A methionine at the very start of the target chain sits where the antibody's two variable domains, VH and VL, meet. The target is a bacterial DUF4258 domain-containing protein, and the binder is an Fv numbered sequentially along each chain. Every structure and effect on binding here comes from a prediction model, so treat each as a plausible guess that has not been measured.

Target: MARYKFTEYFEKEVLRKRPYIKKEWCIRVLDNPLRSEPQEGNRYRFWGQIEELEGRILRVVTLEDKVTIHNAFPDRGFKP

Starting design: VH: QVQLQQPGTDLVKPGASVKLSCKASGYTFNNKRMHWVKQRPGQGLEWIGNIINPNFPANQNEKFKNKATLTVDKSSSTAYMHLSSLTSEDSAVYYCAIVYDMDEYWGQGTTLTVSS VL: DIVMTQSQKFMSTSVGDRVSVTCKASQNVGTNSAWYQQKPGQSPKALIYSASKRTSGVPDRFTGSGSGTDFTLTISDVQSEDLTEYFCEQNKNNINTFGGGTKLEIK

Backbone model:
Amino acid sequence: MARYKFTEYFEKEVLRKRPYIKKEWCIRVLDNPLRSEPQEGNRYRFWGQIEELEGRILRVVTLEDKVTIHNAFPDRGFKP
Amino acid sequence: QVQLQQPGTDLVKPGASVKLSCKASGYTFNNKRMHWVKQRPGQGLEWIGNIINPNFPANQNEKFKNKATLTVDKSSSTAYMHLSSLTSEDSAVYYCAIVYDMDEYWGQGTTLTVSS
Amino acid sequence: DIVMTQSQKFMSTSVGDRVSVTCKASQNVGTNSAWYQQKPGQSPKALIYSASKRTSGVPDRFTGSGSGTDFTLTISDVQSEDLTEYFCEQNKNNINTFGGGTKLEIK
Repeated sequence: MARYKFTEYFEKEVLRKRPYIKKEWCIRVLDNPLRSEPQEGNRYRFWGQIEELEGRILRVVTLEDKVTIHNAFPDRGFKP
Repeated sequence: QVQLQQPGTDLVKPGASVKLSCKASGYTFNNKRMHWVKQRPGQGLEWIGNIINPNFPANQNEKFKNKATLTVDKSSSTAYMHLSSLTSEDSAVYYCAIVYDMDEYWGQGTTLTVSS
Repeated sequence: DIVMTQSQKFMSTSVGDRVSVTCKASQNVGTNSAWYQQKPGQSPKALIYSASKRTSGVPDRFTGSGSGTDFTLTISDVQSEDLTEYFCEQNKNNINTFGGGTKLEIK
């Protein structure tokens, strides 16, 4: 069965732009999201609270498979 | 000690519906993606689908799109599979399974018998 | 759909031998493949994930290899408990398909 993966864009661009983000946080969000929904481009987005980020909400975006992580960033506009 | 508990057997009549359960337990278990797998007697394994979130469509094998409905109850740590319009071809063992870290945990399976 | 084909339903071997179970995917799945062992009356047990990585507690006599369309499970120094059934699986795009299975039996 599938295991979590990260795109080249995530490794090269997302972590370069946001070096404070940990891969383990992204996996934690996917494992226990506060909310999840589809988005354009055959992608999916997930939200979770990250204690290490002072309790901020991290948005994690996957490819269509919901296990290949493409993007992650703090989402100040998240409403439950 | 991650465990998935399934009822051992269920006996149902043709044309009926059934709801199979898979209860998760263990210190580290949370809302992991729950898989369901069918195995007919003396035959191979068929993946039905998986689900992680009640507010998000299950990821399903197209063959089972109109046969199986997957749901999750986070408050009881229980996954459910609803099978509709049962026929003798639905007589099988049904497993639930999760991926946790690099390992897989499987229930013991529920043997469903569809008989007059 | 991606079809996983195990061309041999039965294979004969002896304790102490080396045996290889093969599997072909109908499309390129990269390393998104796994191997499962199933003993009679038991749930499947994942042996290999990501084509070549062993799950916890799996003896190193079990080796997975291959990528793309051709995958192999090799069992070195076959033990009596290894004389059971093996399934390959692909999981590209989180859609899973199992092979038909290969039963290892005593020669």

Initially, both domains surround target Met1, while CDR-H3 meets target Arg3, CDR-H1 lies by target Asp31 and Asn32, and CDR-H2 reaches target Ser36 and Lys66. Each variant is built on and compared with the baseline, the best design so far.

## Variant 1

What does VH Arg33Asn/VL Asn91Tyr do?

It is predicted to impair binding. In CDR-H1, VH 33 trades a hydrogen bond to the backbone of target Lys66 for one to that of target Ala2. In CDR-L3, the tyrosine packs against target Met1 and Ala2, as the asparagine did. Despite some added packing elsewhere, VH Met102 loses its backbone bond to target Arg3 and VH Glu104 stops packing against target Met1. The ring may crowd this region, but neither replacement is tested alone.

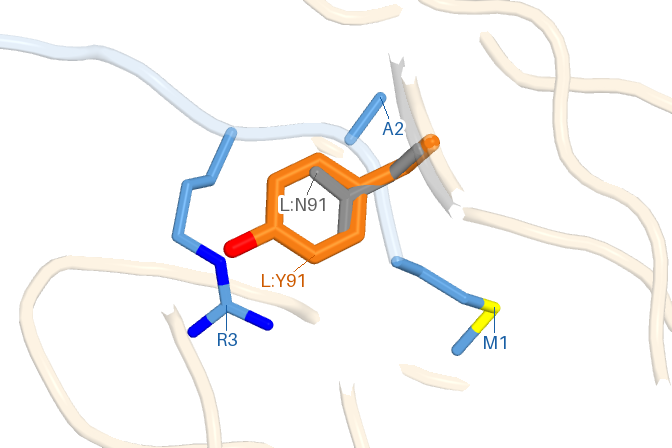
VL Asn91Tyr beside target Met1, Ala2 and Arg3, with the old side chain gray, the new one orange and target residues blue. These views use one predicted model apiece and draw its polar contacts as dashes; the text goes by what most predictions agree on, which may be fewer bonds.

## Variant 2

How does VH Asn53Ala/Asp103Asn/VL Ala34Val/Tyr49Asn fare?

The modelled interaction gets much weaker. The binder can no longer be placed reliably, so its new contacts are unknown. Framework residue VL Tyr49 lies against target Arg3 in the baseline, whereas the other three only graze the target. Losing that ring and a nearby negative charge could leave the arginine poorly supported, though the cause is uncertain.

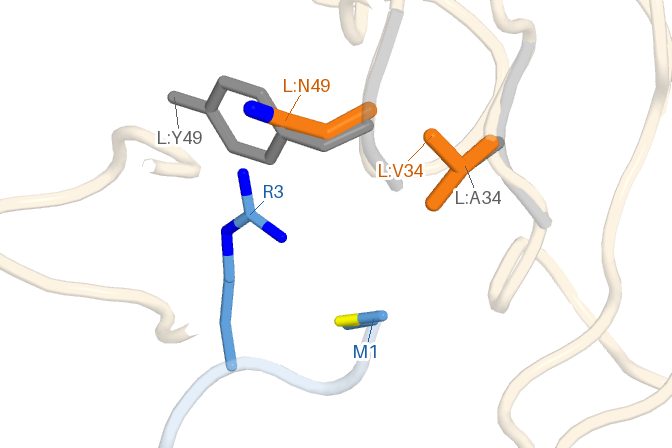
VL Tyr49Asn and Ala34Val, laid onto the earlier pose near target Met1 and Arg3.

## Variant 3

What follows from VH Glu104Asp?

Binding is predicted to weaken. This CDR-H3 glutamate forms a salt bridge with target Arg3, hydrogen-bonds to the backbone of target Met1 and packs against both. Aspartate, one methylene shorter, keeps only the salt bridge, suggesting that reach matters as well as charge.

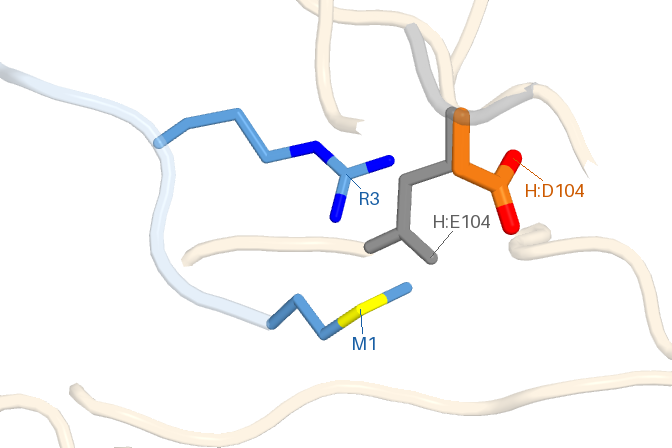
VH Glu104Asp with target Met1 and Arg3.

## Variant 4

What is the effect of VH Asn53Leu/VL Asn32Tyr?

The pair is predicted to impair binding. VH 53, in CDR-H2, merely shifts from brushing target Pro33 to brushing target Ser36. In CDR-L1, VL 32 exchanges its hydrogen bond to target Lys5 for packing. A ring may be a poor substitute for that polar partner, although the leucine could contribute too.

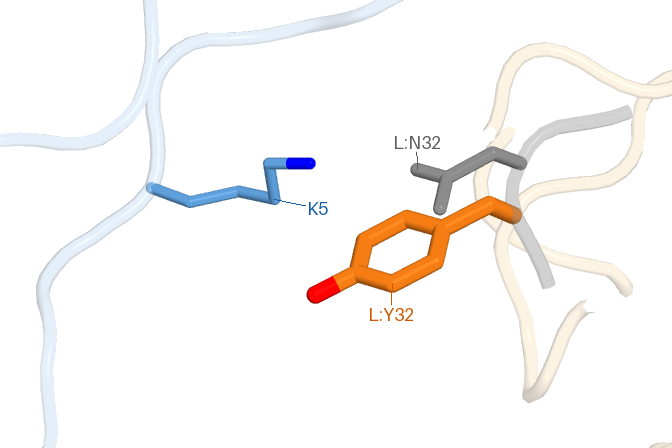
VL Asn32Tyr next to target Lys5.

## Variant 5

How does the complex respond to VH Val99Phe?

The modelled interaction gets weaker. Both side chains at this CDR-H3 position pack against target Met1 and Arg3. With phenylalanine, VL Asn94 gains contact with target Ala2, but VH Glu104 loses its salt bridge to target Arg3. The larger group probably disturbs that charge pair.

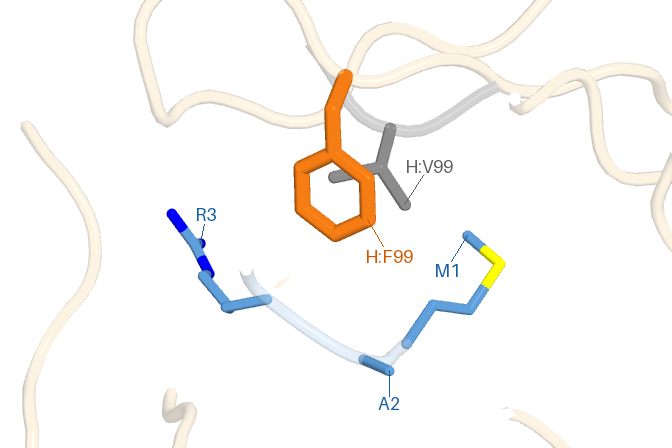
VH Val99Phe among target Met1, Ala2 and Arg3.

## Variant 6

What happens with VH Ile52Arg?

Predicted binding declines. The CDR-H2 arginine keeps isoleucine's packing against target Asp31 and adds a hydrogen bond to the backbone of target Leu30, so the contacts do not explain the result. One possibility is the cost of confining a long, charged side chain that finds no salt bridge.

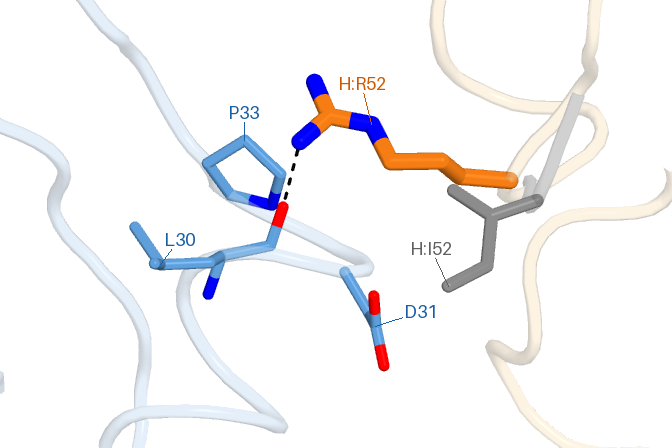
VH Ile52Arg near target Leu30, Asp31 and Pro33.

## Variant 7

Where does VH Asn53Glu/VL Asn96Tyr lead?

It leads to a weaker modelled interaction. The glutamate hydrogen-bonds to target Ser36, and the CDR-L3 tyrosine packs against target Met1 and Ala2, which asparagine only skims. VH Lys32 also gains a bond to the backbone of target Asp31. These gains leave the decline unexplained, and either replacement could be responsible.

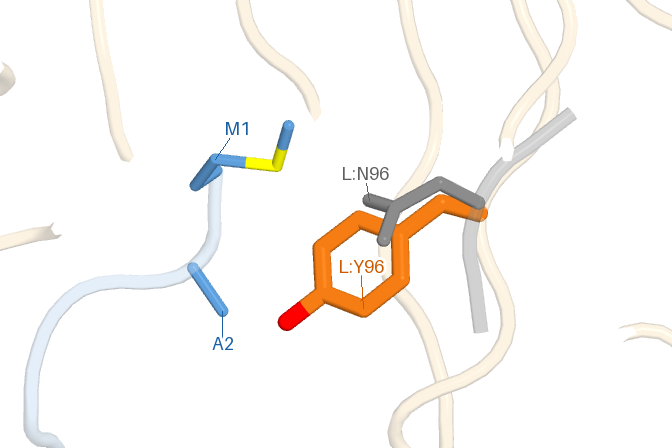
VL Asn96Tyr beside target Met1 and Ala2.

## Variant 8

What does VH Asn53Asp do?

It is predicted to improve binding and becomes the baseline. Where asparagine hardly reaches target Pro33, aspartate hydrogen-bonds to target Ser36 and packs against target Phe46. VH Arg33 also settles against target Tyr4, and VH Ile52 against target Lys66. A carboxylate accepts hydrogen bonds well from a serine hydroxyl, and this short one may help seat the loop. The glutamate in variant 7 reaches the same serine, but its partner replacement prevents a clean comparison.

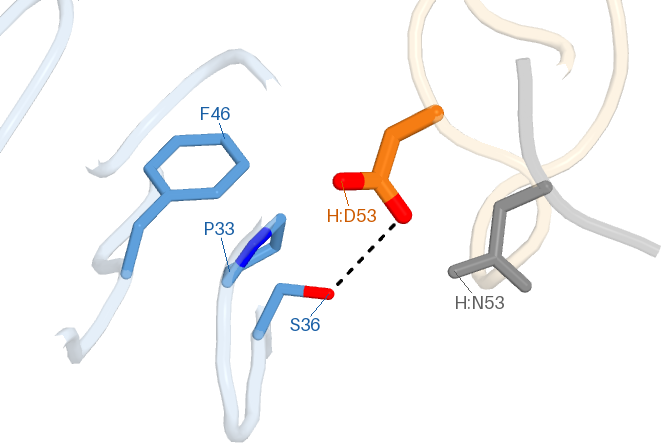
VH Asn53Asp with target Pro33, Ser36 and Phe46.

## Variant 9

How does VH His35Trp/Ala97Asp/Glu104Ile/VL Tyr49Gln turn out?

Predicted binding falls sharply, and the binder adopts a different pose. VH 35, 97 and 104 all lose contact with target Met1. The tryptophan now lies against target Arg3 and Tyr4, the aspartate takes over the salt bridge to target Arg3, and the isoleucine only packs against it. VL 49 leaves that arginine to bond with the backbone of target Met1 and Ala2. Together, the replacements seem to dismantle the methionine's pocket.

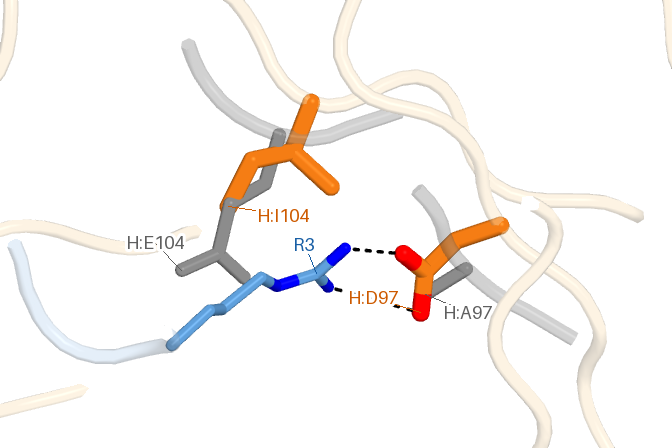
VH Glu104Ile and Ala97Asp around target Arg3.

## Variant 10

What comes of VH Phe56Leu/VL Asn96Gln?

The modelled interaction gets stronger, and both replacements are carried forward. The CDR-H2 leucine covers the same target patch as phenylalanine: Ser36, Glu37, Pro38, Tyr44, Phe46 and Lys66. Glutamine, longer than the asparagine that grazes target Met1, hydrogen-bonds to the backbone of target Ala2. VH Pro57 gains a backbone bond to target Lys66, and VL Asn94 packs against target Ala2. Glutamine's reach is a plausible explanation, but leucine may share the credit.

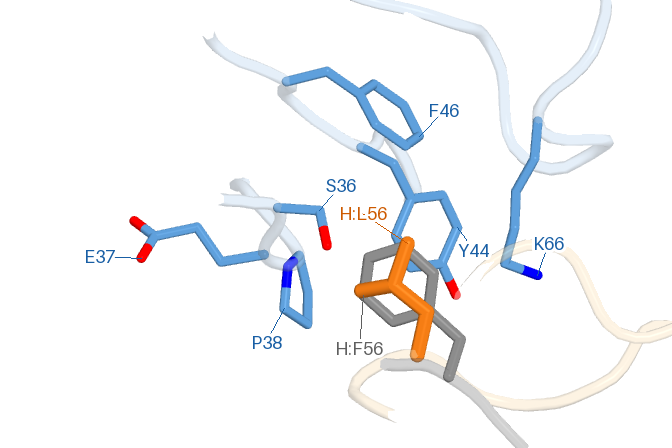
VH Phe56Leu against target Ser36, Glu37, Pro38, Tyr44, Phe46 and Lys66.

## Variant 11

What is the result of VH Pro57Trp/Asp103Gln?

It is predicted to impair binding severely. VH 57 loses its backbone bond to target Lys66 and makes no lasting contact, while VH 103 stays marginal to target Arg3. VH Met102 gains packing on that arginine, but VH Asp53 loses its bond to target Ser36, and packing against target Pro38 and Asn32 is reduced. Proline's rigidity may shape CDR-H2, although the lost charge at VH 103 could matter too.

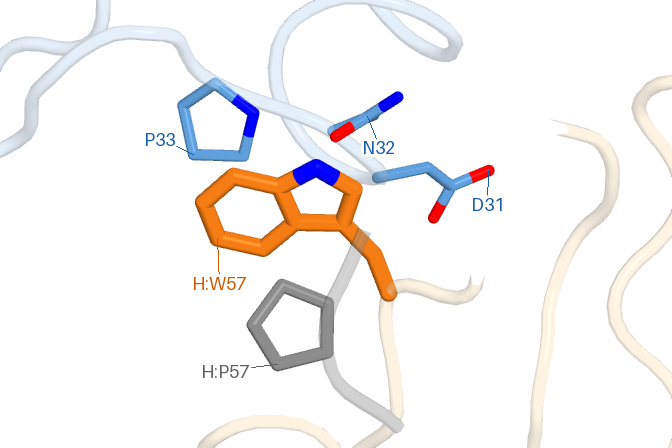
VH Pro57Trp with target Asp31, Asn32 and Pro33.

## Variant 12

How does VH Arg33Asn/Ile52Val/Tyr100Arg/VL Asn94Ile fare?

The set is predicted to improve binding and becomes the baseline. In CDR-H3, VH 100 goes from no stable contact to a salt bridge with target Asp31 and a backbone bond to target Arg3. VH 33 trades packing against target Tyr4 for a bond to the backbone of target Ala2, which VH His35 now also bonds. VH 52 keeps target Lys66 and adds target Val67. VL 94 gives up target Ala2, Val67 and a bond to the Asp65 backbone, and packs against target Glu64 and Asp65.

VH Asn31 also gains contacts with target Leu30 and Asp31, while a few others disappear, including VH Met102's bond to target Arg3. The new charge pair may drive the gain, but nothing isolates it. VH Arg33Asn also appears in variant 1, so a replacement should not be dismissed on one combination.

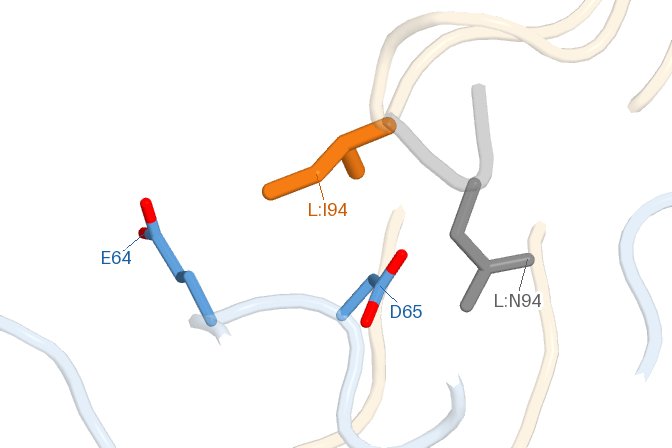
VL Asn94Ile beside target Glu64 and Asp65.

## Variant 13

What happens with VH Asp53Gly?

The modelled interaction gets weaker. Glycine loses the hydrogen bond to target Ser36 and has no persistent contact. Packing against target Asn32 and Val67 also slips, and new contacts with target Lys5, Ile27 and Lys66 apparently fail to compensate. This supports a role for the aspartate, though glycine may also loosen the loop.

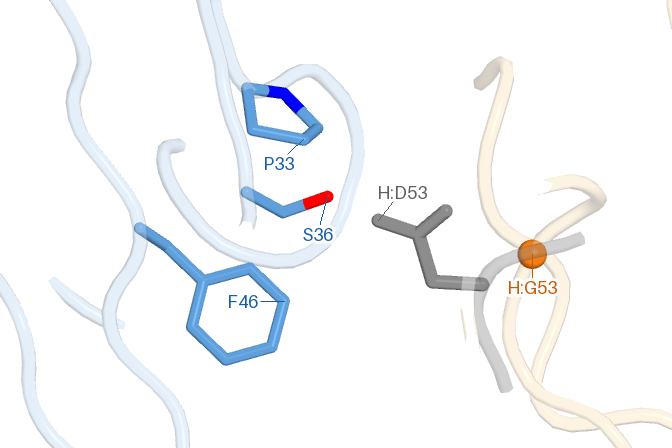
VH Asp53Gly near target Pro33, Ser36 and Phe46.

## Variant 14

What does VH Asn31Tyr/Val99Glu do?

Predicted binding becomes far weaker. In CDR-H1, VH 31 loses its hydrogen bonds to the backbone of target Leu30 and Asp31 and drops out of the interface. Glutamate forms a salt bridge with target Arg3 but gives up valine's packing against target Met1. VH Asn30 and His35 also lose bonds to target Asn32 and Ala2, respectively. The salt bridge seems a poor trade for this network, though the blame cannot be divided.

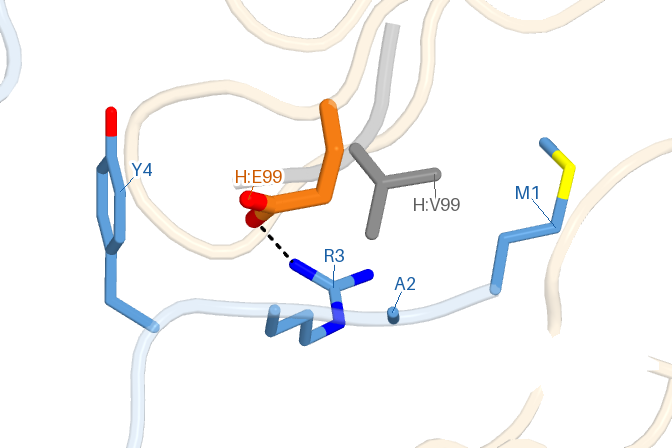
VH Val99Glu with target Met1, Ala2, Arg3 and Tyr4.

## Variant 15

What is the effect of VH Asn30Thr?

Predicted binding is essentially unchanged, so the baseline keeps asparagine. Both residues bond through their CDR-H1 backbone to target Asp31 and Asn32, and both side chains hydrogen-bond to and pack against target Asn32. Either small polar group appears to serve.

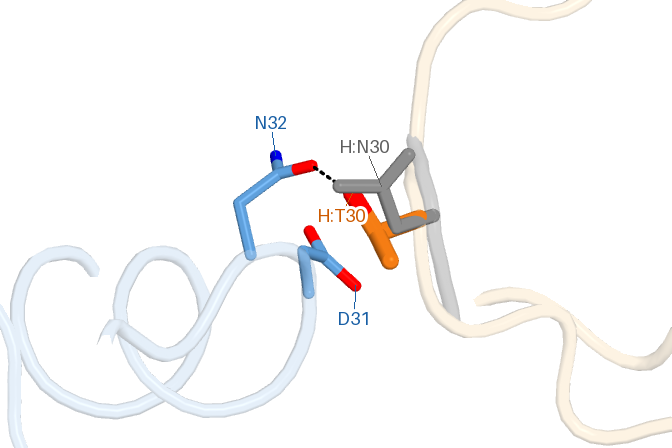
VH Asn30Thr beside target Asp31 and Asn32.

## What the target wants

The best design is variant 12, which carries VH Arg33Asn/Ile52Val/Asn53Asp/Phe56Leu/Tyr100Arg and VL Asn94Ile/Asn96Gln. It has a confidently modelled interface and is predicted to bind far better than the starting design.

Final design: VH: QVQLQQPGTDLVKPGASVKLSCKASGYTFNNKNMHWVKQRPGQGLEWIGNIVDPNLPANQNEKFKNKATLTVDKSSSTAYMHLSSLTSEDSAVYYCAIVRDMDEYWGQGTTLTVSS VL: DIVMTQSQKFMSTSVGDRVSVTCKASQNVGTNSAWYQQKPGQSPKALIYSASKRTSGVPDRFTGSGSGTDFTLTISDVQSEDLTEYFCEQNKNIIQTFGGGTKLEIK

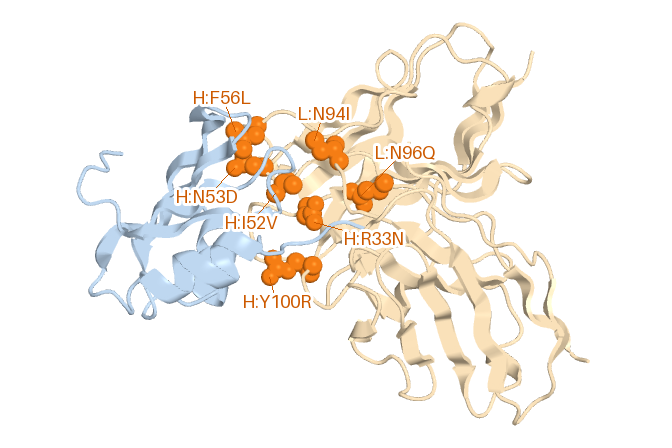
The whole final complex, with the target pale blue, the binder pale orange and side chains that differ from the start as orange spheres.

The predictions favor enclosing target Met1 between the domains, lined by VH His35, Val37, Trp47 and Trp106 and VL Phe98. Beside it, they favor a compact hydrophobic residue at VH 99 and a glutamate at VH 104, long enough to reach both target Met1 and Arg3. The best design also offers the backbone of target Ala2 polar partners at VH 33, VH 35 and VL 96, and keeps VL Tyr49 against target Arg3.

Farther out, the clearest predicted preference is for aspartate at VH 53, facing target Ser36. With less certainty, the models favor small polar residues at VH 30 and 31 and arginine at VH 100 around target Asp31 and Asn32, aliphatic residues at VH 52 and 56 near target Lys66, and proline at VH 57.

They disfavor new aromatic bulk around target Met1, arginine at VH 52, and combinations that gain a salt bridge at the expense of the methionine's packing or the surrounding hydrogen bonds.